# Minibinder contacts with an actinomycete head-to-tail stopper

The target was a head-to-tail stopper protein from Actinomycetes, or possibly one domain of it. Its binding site combined the N-terminal loop and helix, neighbouring strands and a proline-containing loop near the C-terminus.

Target sequence: MRTIPGWMLRRMGSDVTVEPYQGEGPYGPTYADPVAVRAIVEGKRRMVRGDDGSEVTSETTLRVQLNHADSFPAGSRVTLPDGTQSSVITTSRHDGRTMPVPSHVEVSLT

Starting design, a helical minibinder of 89 residues: SMVERLVKYLNENGLSTDDEIVNGAVWALYLAQVVRSKKEVKKAIKLFKYLIKILKRKRKKRGSKKVDILIMLFKKIRKILKKKYKSLN

Computed backbone of the complex, before any changes:
């Protein structure tokens, strides 16, 4: 299974931090411990469909290795390299066994 | 698709995506098709210029069919990225 090349992540990627969403608590959302993830970060507005079927504007897209798929449930809090915080709208898994693309997870952020 | 054609061409020339540089060429073509940010496209153009320079040094020191194919592919990918850069806002 082909993954994002390590040299490409080093030269084109950026470090982000994700706090995986764990559900609603008494004082709002709760999150797991922060995880540092190397991602290709693209800041371009587009419309995406969230997990609940709603259309949502996405300001940022991350492309990460498959092993980080479980770190980005919808509602997770992401801190971008510039310190901006965003929330995960949805993820899309690209599996190189079934598609002519390198294997990765595409994460749409608010 | 262009990615499928690239992979087929590479396999026919004995190049496998298990090789990190070969996989990088496939990934770069994929990015050229999907990336919409002018900033990220510019980074990619600069990266492939640098990689072509490194491969040309390798060709001068020790030429090979693999190095020639990679230089040709990276030049084509960089041209695609330059065209995409010009078409973005």
């Amino acid at each position: 299974m082909r993954t994002i090349p390590g040299w490409m992540l080093r030269r084109m990627g950026s470090d982000v931090t994700v706090e995986p969403y764990q559900g609603e608590g008494p004082y709002g959302p709760t999150y797991a411990d922060p995880v540092a993830v190397r991602a290709i970060v693209e800041g371009k507005r587009r419309m995406v469909r969230g997990d609940d079927g709603s259309e949502v504007t996405s300001e940022t897209t991350l492309r990460v290795q498959l092993n980080h798929a479980d770190s980005f449930p919808a509602g997770s809090r992401v801190t971008l390299p510039d310190g901006t915080q965003s929330s995960v709208i949805t993820t899309s898994r690209h599996d190189g066994r079934t598609m002519p693309v390198p294997s990765h997870v595409e994460v749409s952020l608010t | 698709s262009m990615v499928e054609r690239l992979v087929k061409y590479l396999n026919e020339n004995g190049l496998s995506t298990d090789d990190e540089i070969v996989n990088g060429a496939v990934w770069a073509l994929y990015l050229a098709q999907v990336v919409r940010s002018k900033k990220e496209v510019k980074k990619a153009i600069k990266l492939f210029k640098y990689l072509i320079k490194i491969l040309k040094r390798k060709r001068k020191k020790r030429g090979s069919k693999k190095v020639d194919i990679l230089i040709m592919l990276f030049k084509k990918i960089r041209k695609i990225l330059k065209k995409k850069y010009k078409s973005l806002n």

All structures and outcomes here were computed predictions, not laboratory measurements. Every replacement was in the binder, and each mutant was made from and compared with the best design so far.

## The terminal loops and the strand edge

Valine 3 to isoleucine with tyrosine 30 to serine trailed the starting design in predicted binding. The binder's Tyr30 had rested against target Val101, Pro102 and His104, while Val3 only grazed target Pro100. The mutant could not be placed reliably. Losing the aromatic ring was a plausible cause, though neither replacement was tested alone.

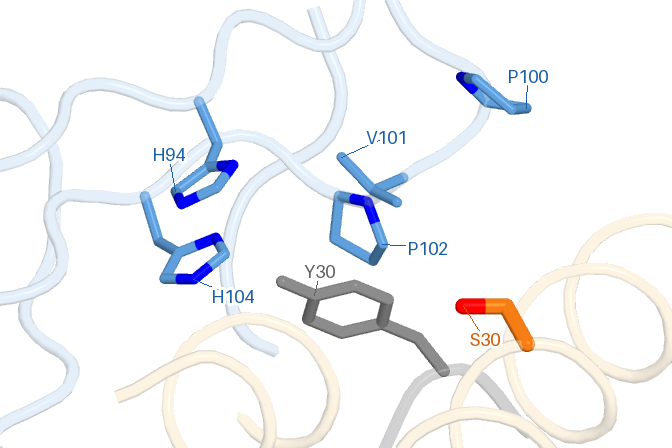
Tyrosine 30 to serine, laid onto the earlier pose near target Val101, Pro102 and His104, with the old side chain gray, the new one orange and target residues blue. Throughout, dashed lines are the polar contacts of just the one model drawn; the text follows the consensus of the predictions, so the two can differ.

Asparagine 23 to aspartate with arginine 36 to aspartate probably cost affinity, according to the prediction. The binder's Asn23 had hydrogen-bonded to the backbone of target Thr3, and Arg36 had used its own backbone to bond to target Glu42. No dependable pose emerged. Aspartate lacks asparagine's side-chain donor, and at position 36 its charge may have repelled Glu42.

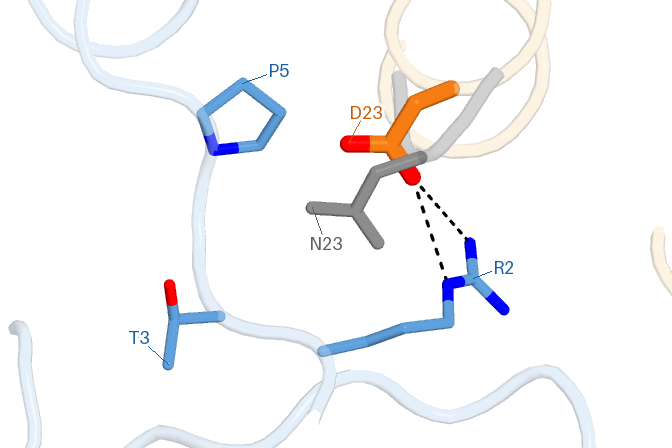
Asparagine 23 to aspartate, beside target Arg2, Thr3 and Pro5.

Serine 37 to asparagine with glutamate 40 to glutamine was predicted to preserve affinity. Asn37 kept the backbone bond to target Glu42 and bonded to the backbone of target Gly43, while Gln40 reached that of target Val41. The new hydrogen bonds may only have repaid the cost of displacing water. The starting design stayed in place.

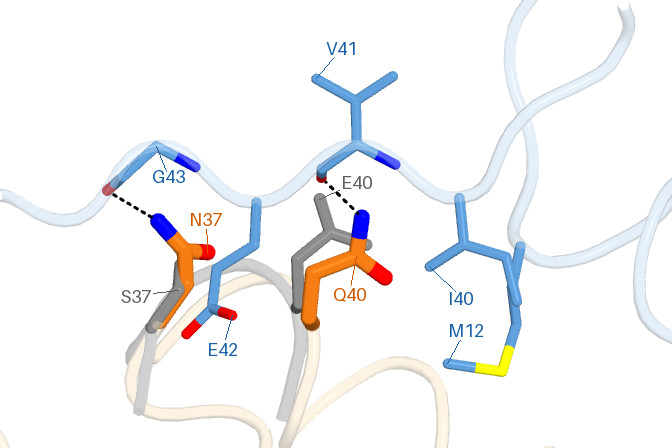
Serine 37 to asparagine and glutamate 40 to glutamine, along target Val41, Glu42 and Gly43.

With valine 3 to leucine and valine 26 to glutamate, modelled binding fell behind the starting design. The valines had only brushed target Pro100 and Pro102, respectively, and the mutant's placement was uncertain. A carboxylate may have been poorly suited to this nonpolar loop.

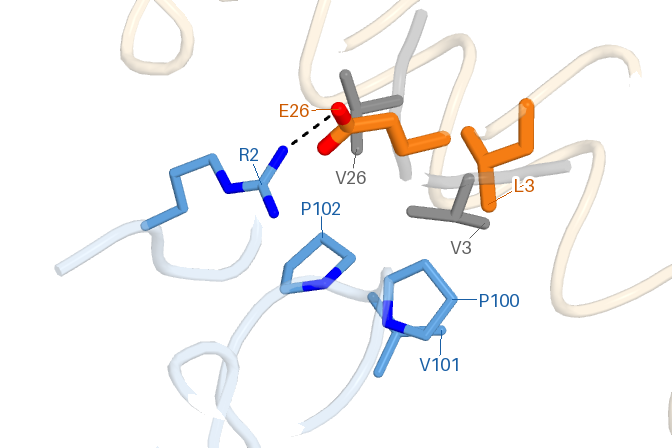
Valine 26 to glutamate and valine 3 to leucine, near target Arg2, Pro100 and Pro102.

Isoleucine 21 to valine read as a probable loss in computed affinity. Ile21 had made no lasting contact with the target, and the mutant gave no trustworthy pose, so contacts did not explain the result. The smaller side chain may have loosened the binder's own packing around helix 2.

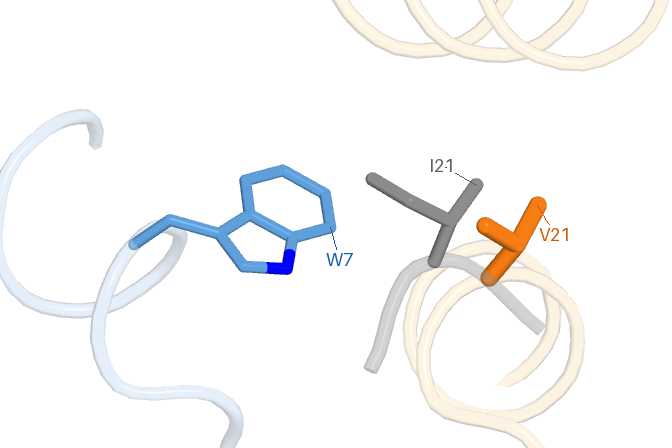
Isoleucine 21 to valine, with target Trp7.

## The N-terminal helix and its surroundings

Glutamate 40 to threonine with leucine 51 to methionine was predicted to enhance affinity greatly. Glu40 had skimmed target Val41 and Glu42; Thr40 did likewise and also brushed target Met12 and Ile40. Met51 lay against target Trp7, as leucine had, and binder Tyr50 gained a hydrogen bond to target Arg11. Removing a negative charge near Glu42 may have helped, as may methionine's flexible fit against the ring. Both replacements were carried forward.

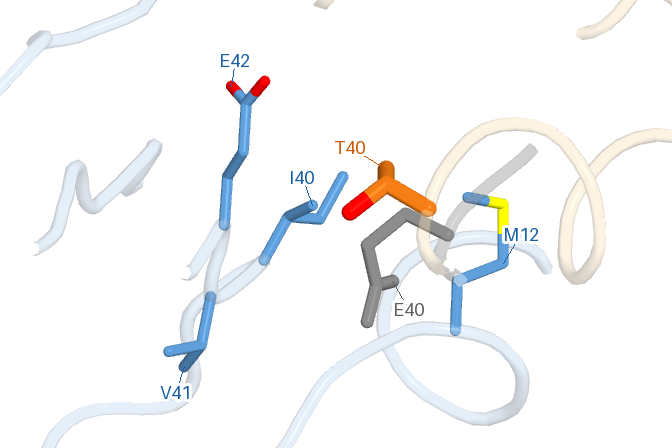
Glutamate 40 to threonine, near target Met12, Ile40, Val41 and Glu42.

Asparagine 23 to leucine with alanine 28 to arginine lagged far behind the best design so far in predicted binding. Leu23 reached target Val101 and Pro102 but gave up the bond to the backbone of target Thr3. Arg28 pressed against target Met8 and Met12, where alanine had scarcely met Met8, and the binder shifted. The lost bond, a bulky charge among methionines, or both could have been responsible.

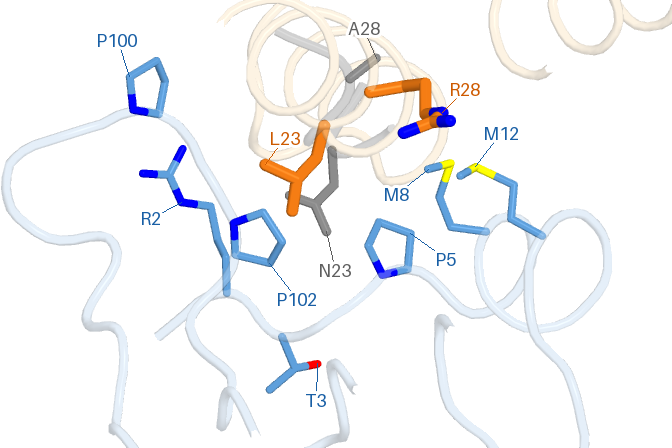
Asparagine 23 to leucine and alanine 28 to arginine, among target Thr3, Pro5, Met8, Met12 and Pro102.

Valine 3 to leucine with phenylalanine 74 to tyrosine was a probable gain in modelled affinity. Position 3 moved from target Met1 to light contact with target Pro100 and Pro102, while position 74 still only grazed target Trp7. Binder Tyr30 gained a hydrogen bond to target His104, and binder Tyr50 lost its bond to target Arg11. These mixed changes offered no clear explanation. Both replacements were kept, and leucine's presence here suggested that glutamate 26 had caused the earlier loss.

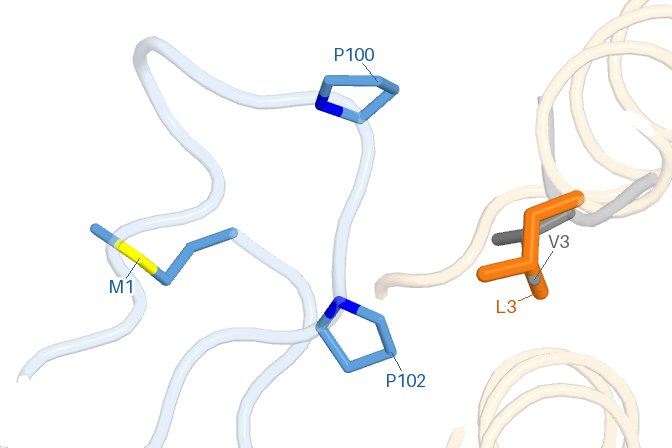
Valine 3 to leucine, with target Met1, Pro100 and Pro102.

Tyrosine 50 to arginine with methionine 51 to glutamine was expected to leave affinity about the same, and was not kept. Tyr50 had no stable contact at this stage, whereas Arg50 lay against target Arg11, bringing like charges together. Gln51 still rested on target Trp7. Added packing and repulsion may have cancelled.

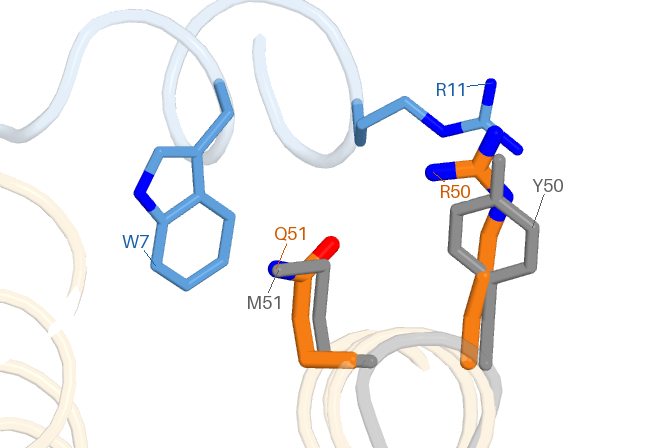
Tyrosine 50 to arginine and methionine 51 to glutamine, beside target Trp7 and Arg11.

With tryptophan 27 to serine, computed binding fell far short of the best design so far. Trp27 had packed among target Thr3, Ile4, Pro5, Met8, Pro102 and His104 and hydrogen-bonded to the backbone of target Arg2 and Thr3. Serine retained only the contacts with Pro5, Met8 and Pro102, and was probably too small to fill the space between the target's terminal segments.

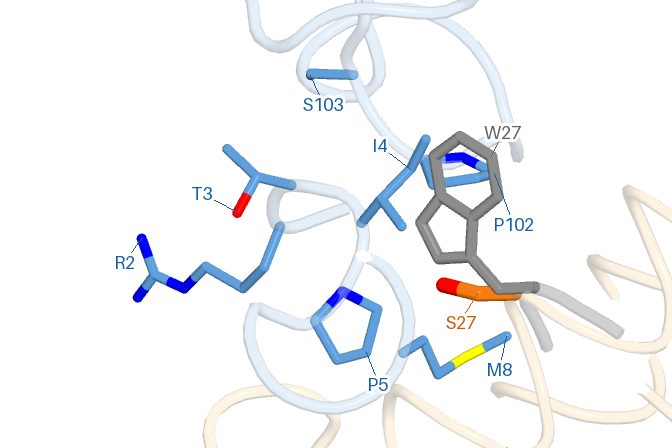
Tryptophan 27 to serine, among target Thr3, Ile4, Pro5, Met8 and Pro102.

## The strand-facing loop and the rim

Glycine 24 to methionine with arginine 36 to histidine probably made no real difference to predicted affinity. Met24 leaned on target Pro5 and Trp7, which glycine had hardly reached. His36 touched target Lys44 and kept the backbone bond to target Glu42, which needs no particular side chain. The extra contact brought no evident benefit, and neither replacement was retained.

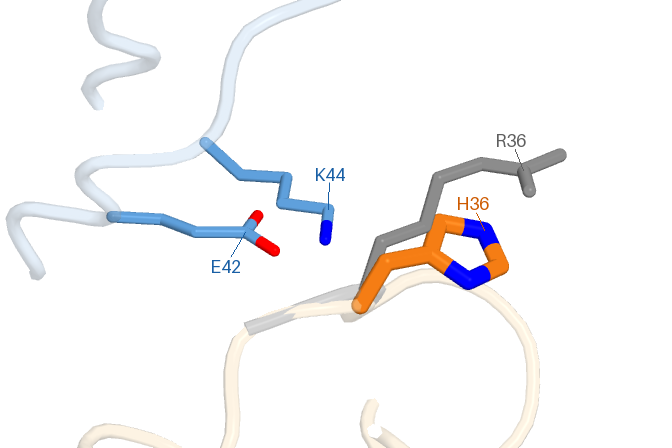
Arginine 36 to histidine, beside target Glu42 and Lys44.

Threonine 17 to glutamine was predicted to maintain affinity. Both residues lay against target Arg2, and glutamine added a hydrogen bond to its backbone. Fixing a flexible side chain in place may have offset that bond's value. Threonine stayed.

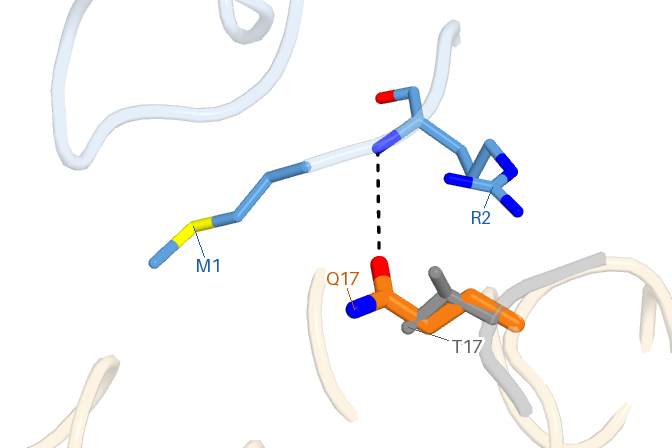
Threonine 17 to glutamine, with target Met1 and Arg2.

Isoleucine 21 to valine with serine 37 to tyrosine trailed the best design so far by a wide margin in modelled binding. Tyr37 lay on target Val41 and Glu42 but lost serine's backbone bond to Glu42. Position 21 lost its faint contact with target Trp7, and binder Glu20 lost its bonds to target Gly6 and Trp7. Since Val21 had already fared poorly alone, tyrosine could not take all the blame.

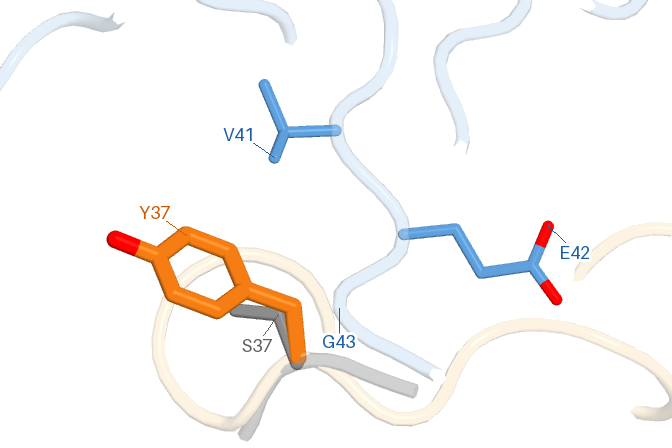
Serine 37 to tyrosine near target Val41, Glu42 and Gly43, with the old binder laid onto the new pose.

Valine 35 to leucine likely brought a gain in computed affinity, and was carried forward. Leucine rested on target Glu42 just as valine had. Nearby, binder Ser37 gained a hydrogen bond to Glu42 and binder Leu31 met target Met8 and Met12, although binder Asn23 left target Pro5. The longer side chain may have helped seat the loop and the end of helix 2.

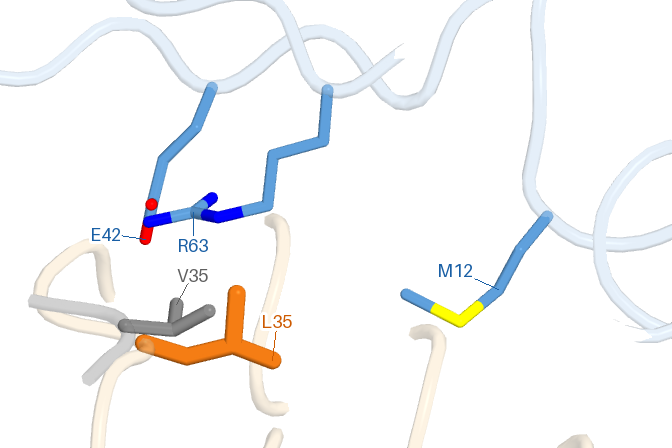
Valine 35 to leucine, near target Met12, Glu42 and Arg63.

Glutamate 20 to aspartate with leucine 81 to phenylalanine was predicted to preserve affinity, and was set aside. Asp20 kept the backbone bond to target Trp7 and also packed against it, while position 81 made no consistent contact in either form. Shortening the acid probably mattered little because the bond came from the main chain.

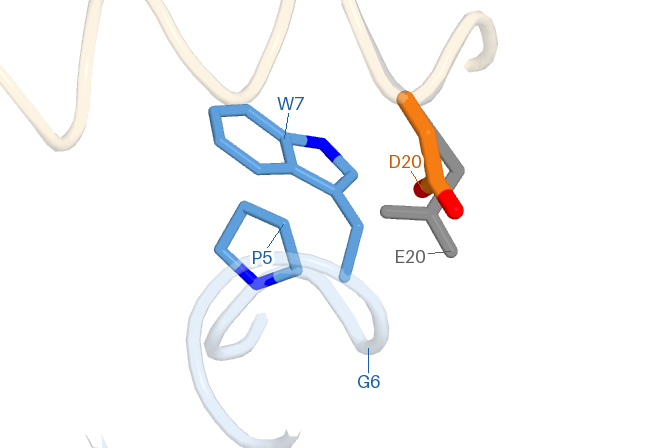
Glutamate 20 to aspartate, beside target Pro5, Gly6 and Trp7.

## The proline-lined surface

With glutamate 4 to alanine, predicted binding resembled that of the best design so far. Glu4 had lain against target Pro100, and alanine did not hold that contact, suggesting that it contributed little. Glutamate remained.

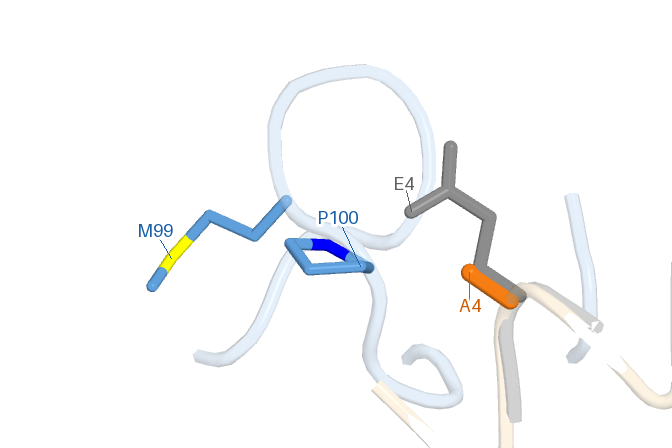
Glutamate 4 to alanine, with target Met99 and Pro100.

Tryptophan 27 to isoleucine with tyrosine 30 to asparagine probably meant a large loss in modelled affinity. Ile27 touched target Arg2, Pro5 and Pro102 but no longer reached target Thr3, Ile4, Met8 or His104. Asn30 exchanged target Pro102 and His104 for target Pro100, bonding to its backbone. Together, the smaller side chains apparently could not cover the surface that the rings had.

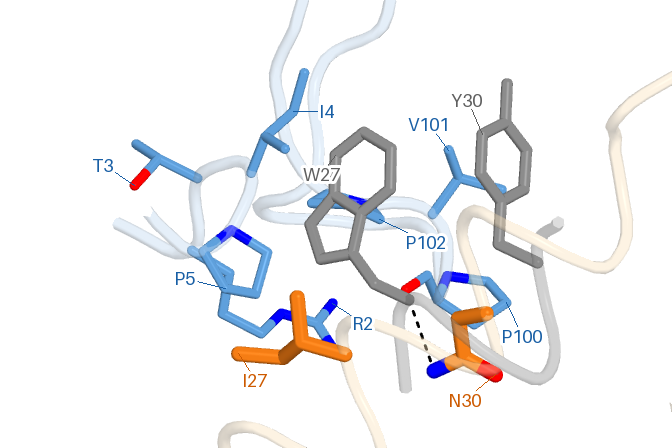
Tryptophan 27 to isoleucine and tyrosine 30 to asparagine, among target Arg2, Thr3, Pro5, Pro100 and Pro102.

Tryptophan 27 to glutamate was predicted to reduce affinity. Glu27 formed a salt bridge with target Arg2 and still touched target Pro5, but tryptophan's other packing and its bond to the backbone of target Thr3 disappeared, and the binder moved. The charge pair seemed insufficient to replace the ring.

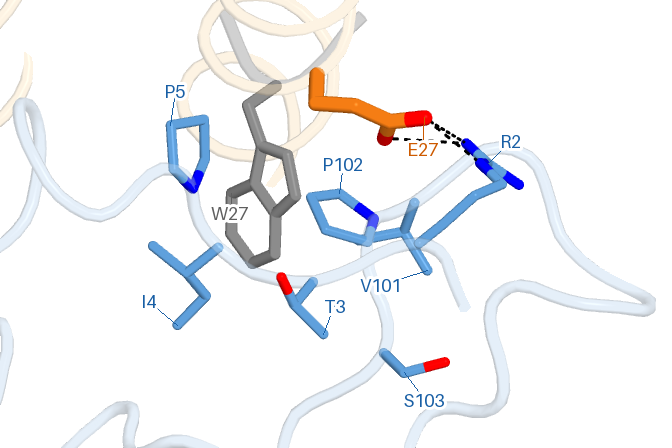
Tryptophan 27 to glutamate, near target Arg2, Thr3, Pro5 and Pro102.

## The whole interface

The best design overall carried valine 3 to leucine, valine 35 to leucine, glutamate 40 to threonine, leucine 51 to methionine and phenylalanine 74 to tyrosine. Its predicted binding far surpassed the starting design's, and its interface was modelled with confidence.

Final sequence: SMLERLVKYLNENGLSTDDEIVNGAVWALYLAQVLRSKKTVKKAIKLFKYMIKILKRKRKKRGSKKVDILIMLYKKIRKILKKKYKSLN

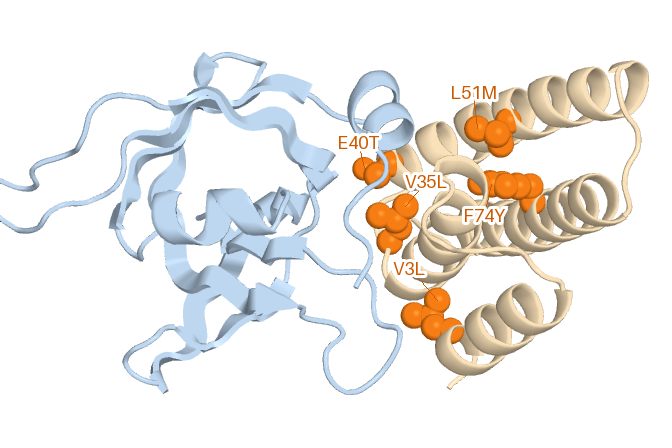
The final complex, with the target pale blue, the binder pale orange and side chains that differ from the start as orange spheres.

The predictions favored an interface built around binder helix 2. The clearest preference was for tryptophan at position 27, spanning the target's N-terminal segment and its Pro102 and His104. Paired replacements also pointed to an aromatic Tyr30 against target His104 and an amide, Asn23, bonding to the backbone of target Thr3. Binder Ile21 was preferred to valine despite making little contact.

Along the target's strand, the predictions favored leucine at binder position 35 and backbone bonds from positions 36 and 37 to target Glu42. Nonpolar binder residues Leu31, Leu47 and Phe48 covered the patch formed by target Trp7, Met8 and Met12. The binder's small, neutral Thr40 with Met51, and its Leu3 with Tyr74, were supported only as pairs, while positions 4, 17, 20 and 50 tolerated the alternatives tried.

The predictions argued most firmly against smaller side chains at binder position 27. With less certainty, since these came in pairs, they also disfavored aspartate or leucine at 23, acids at 26 or 36, arginine at 28, small polar residues at 30 and tyrosine at 37.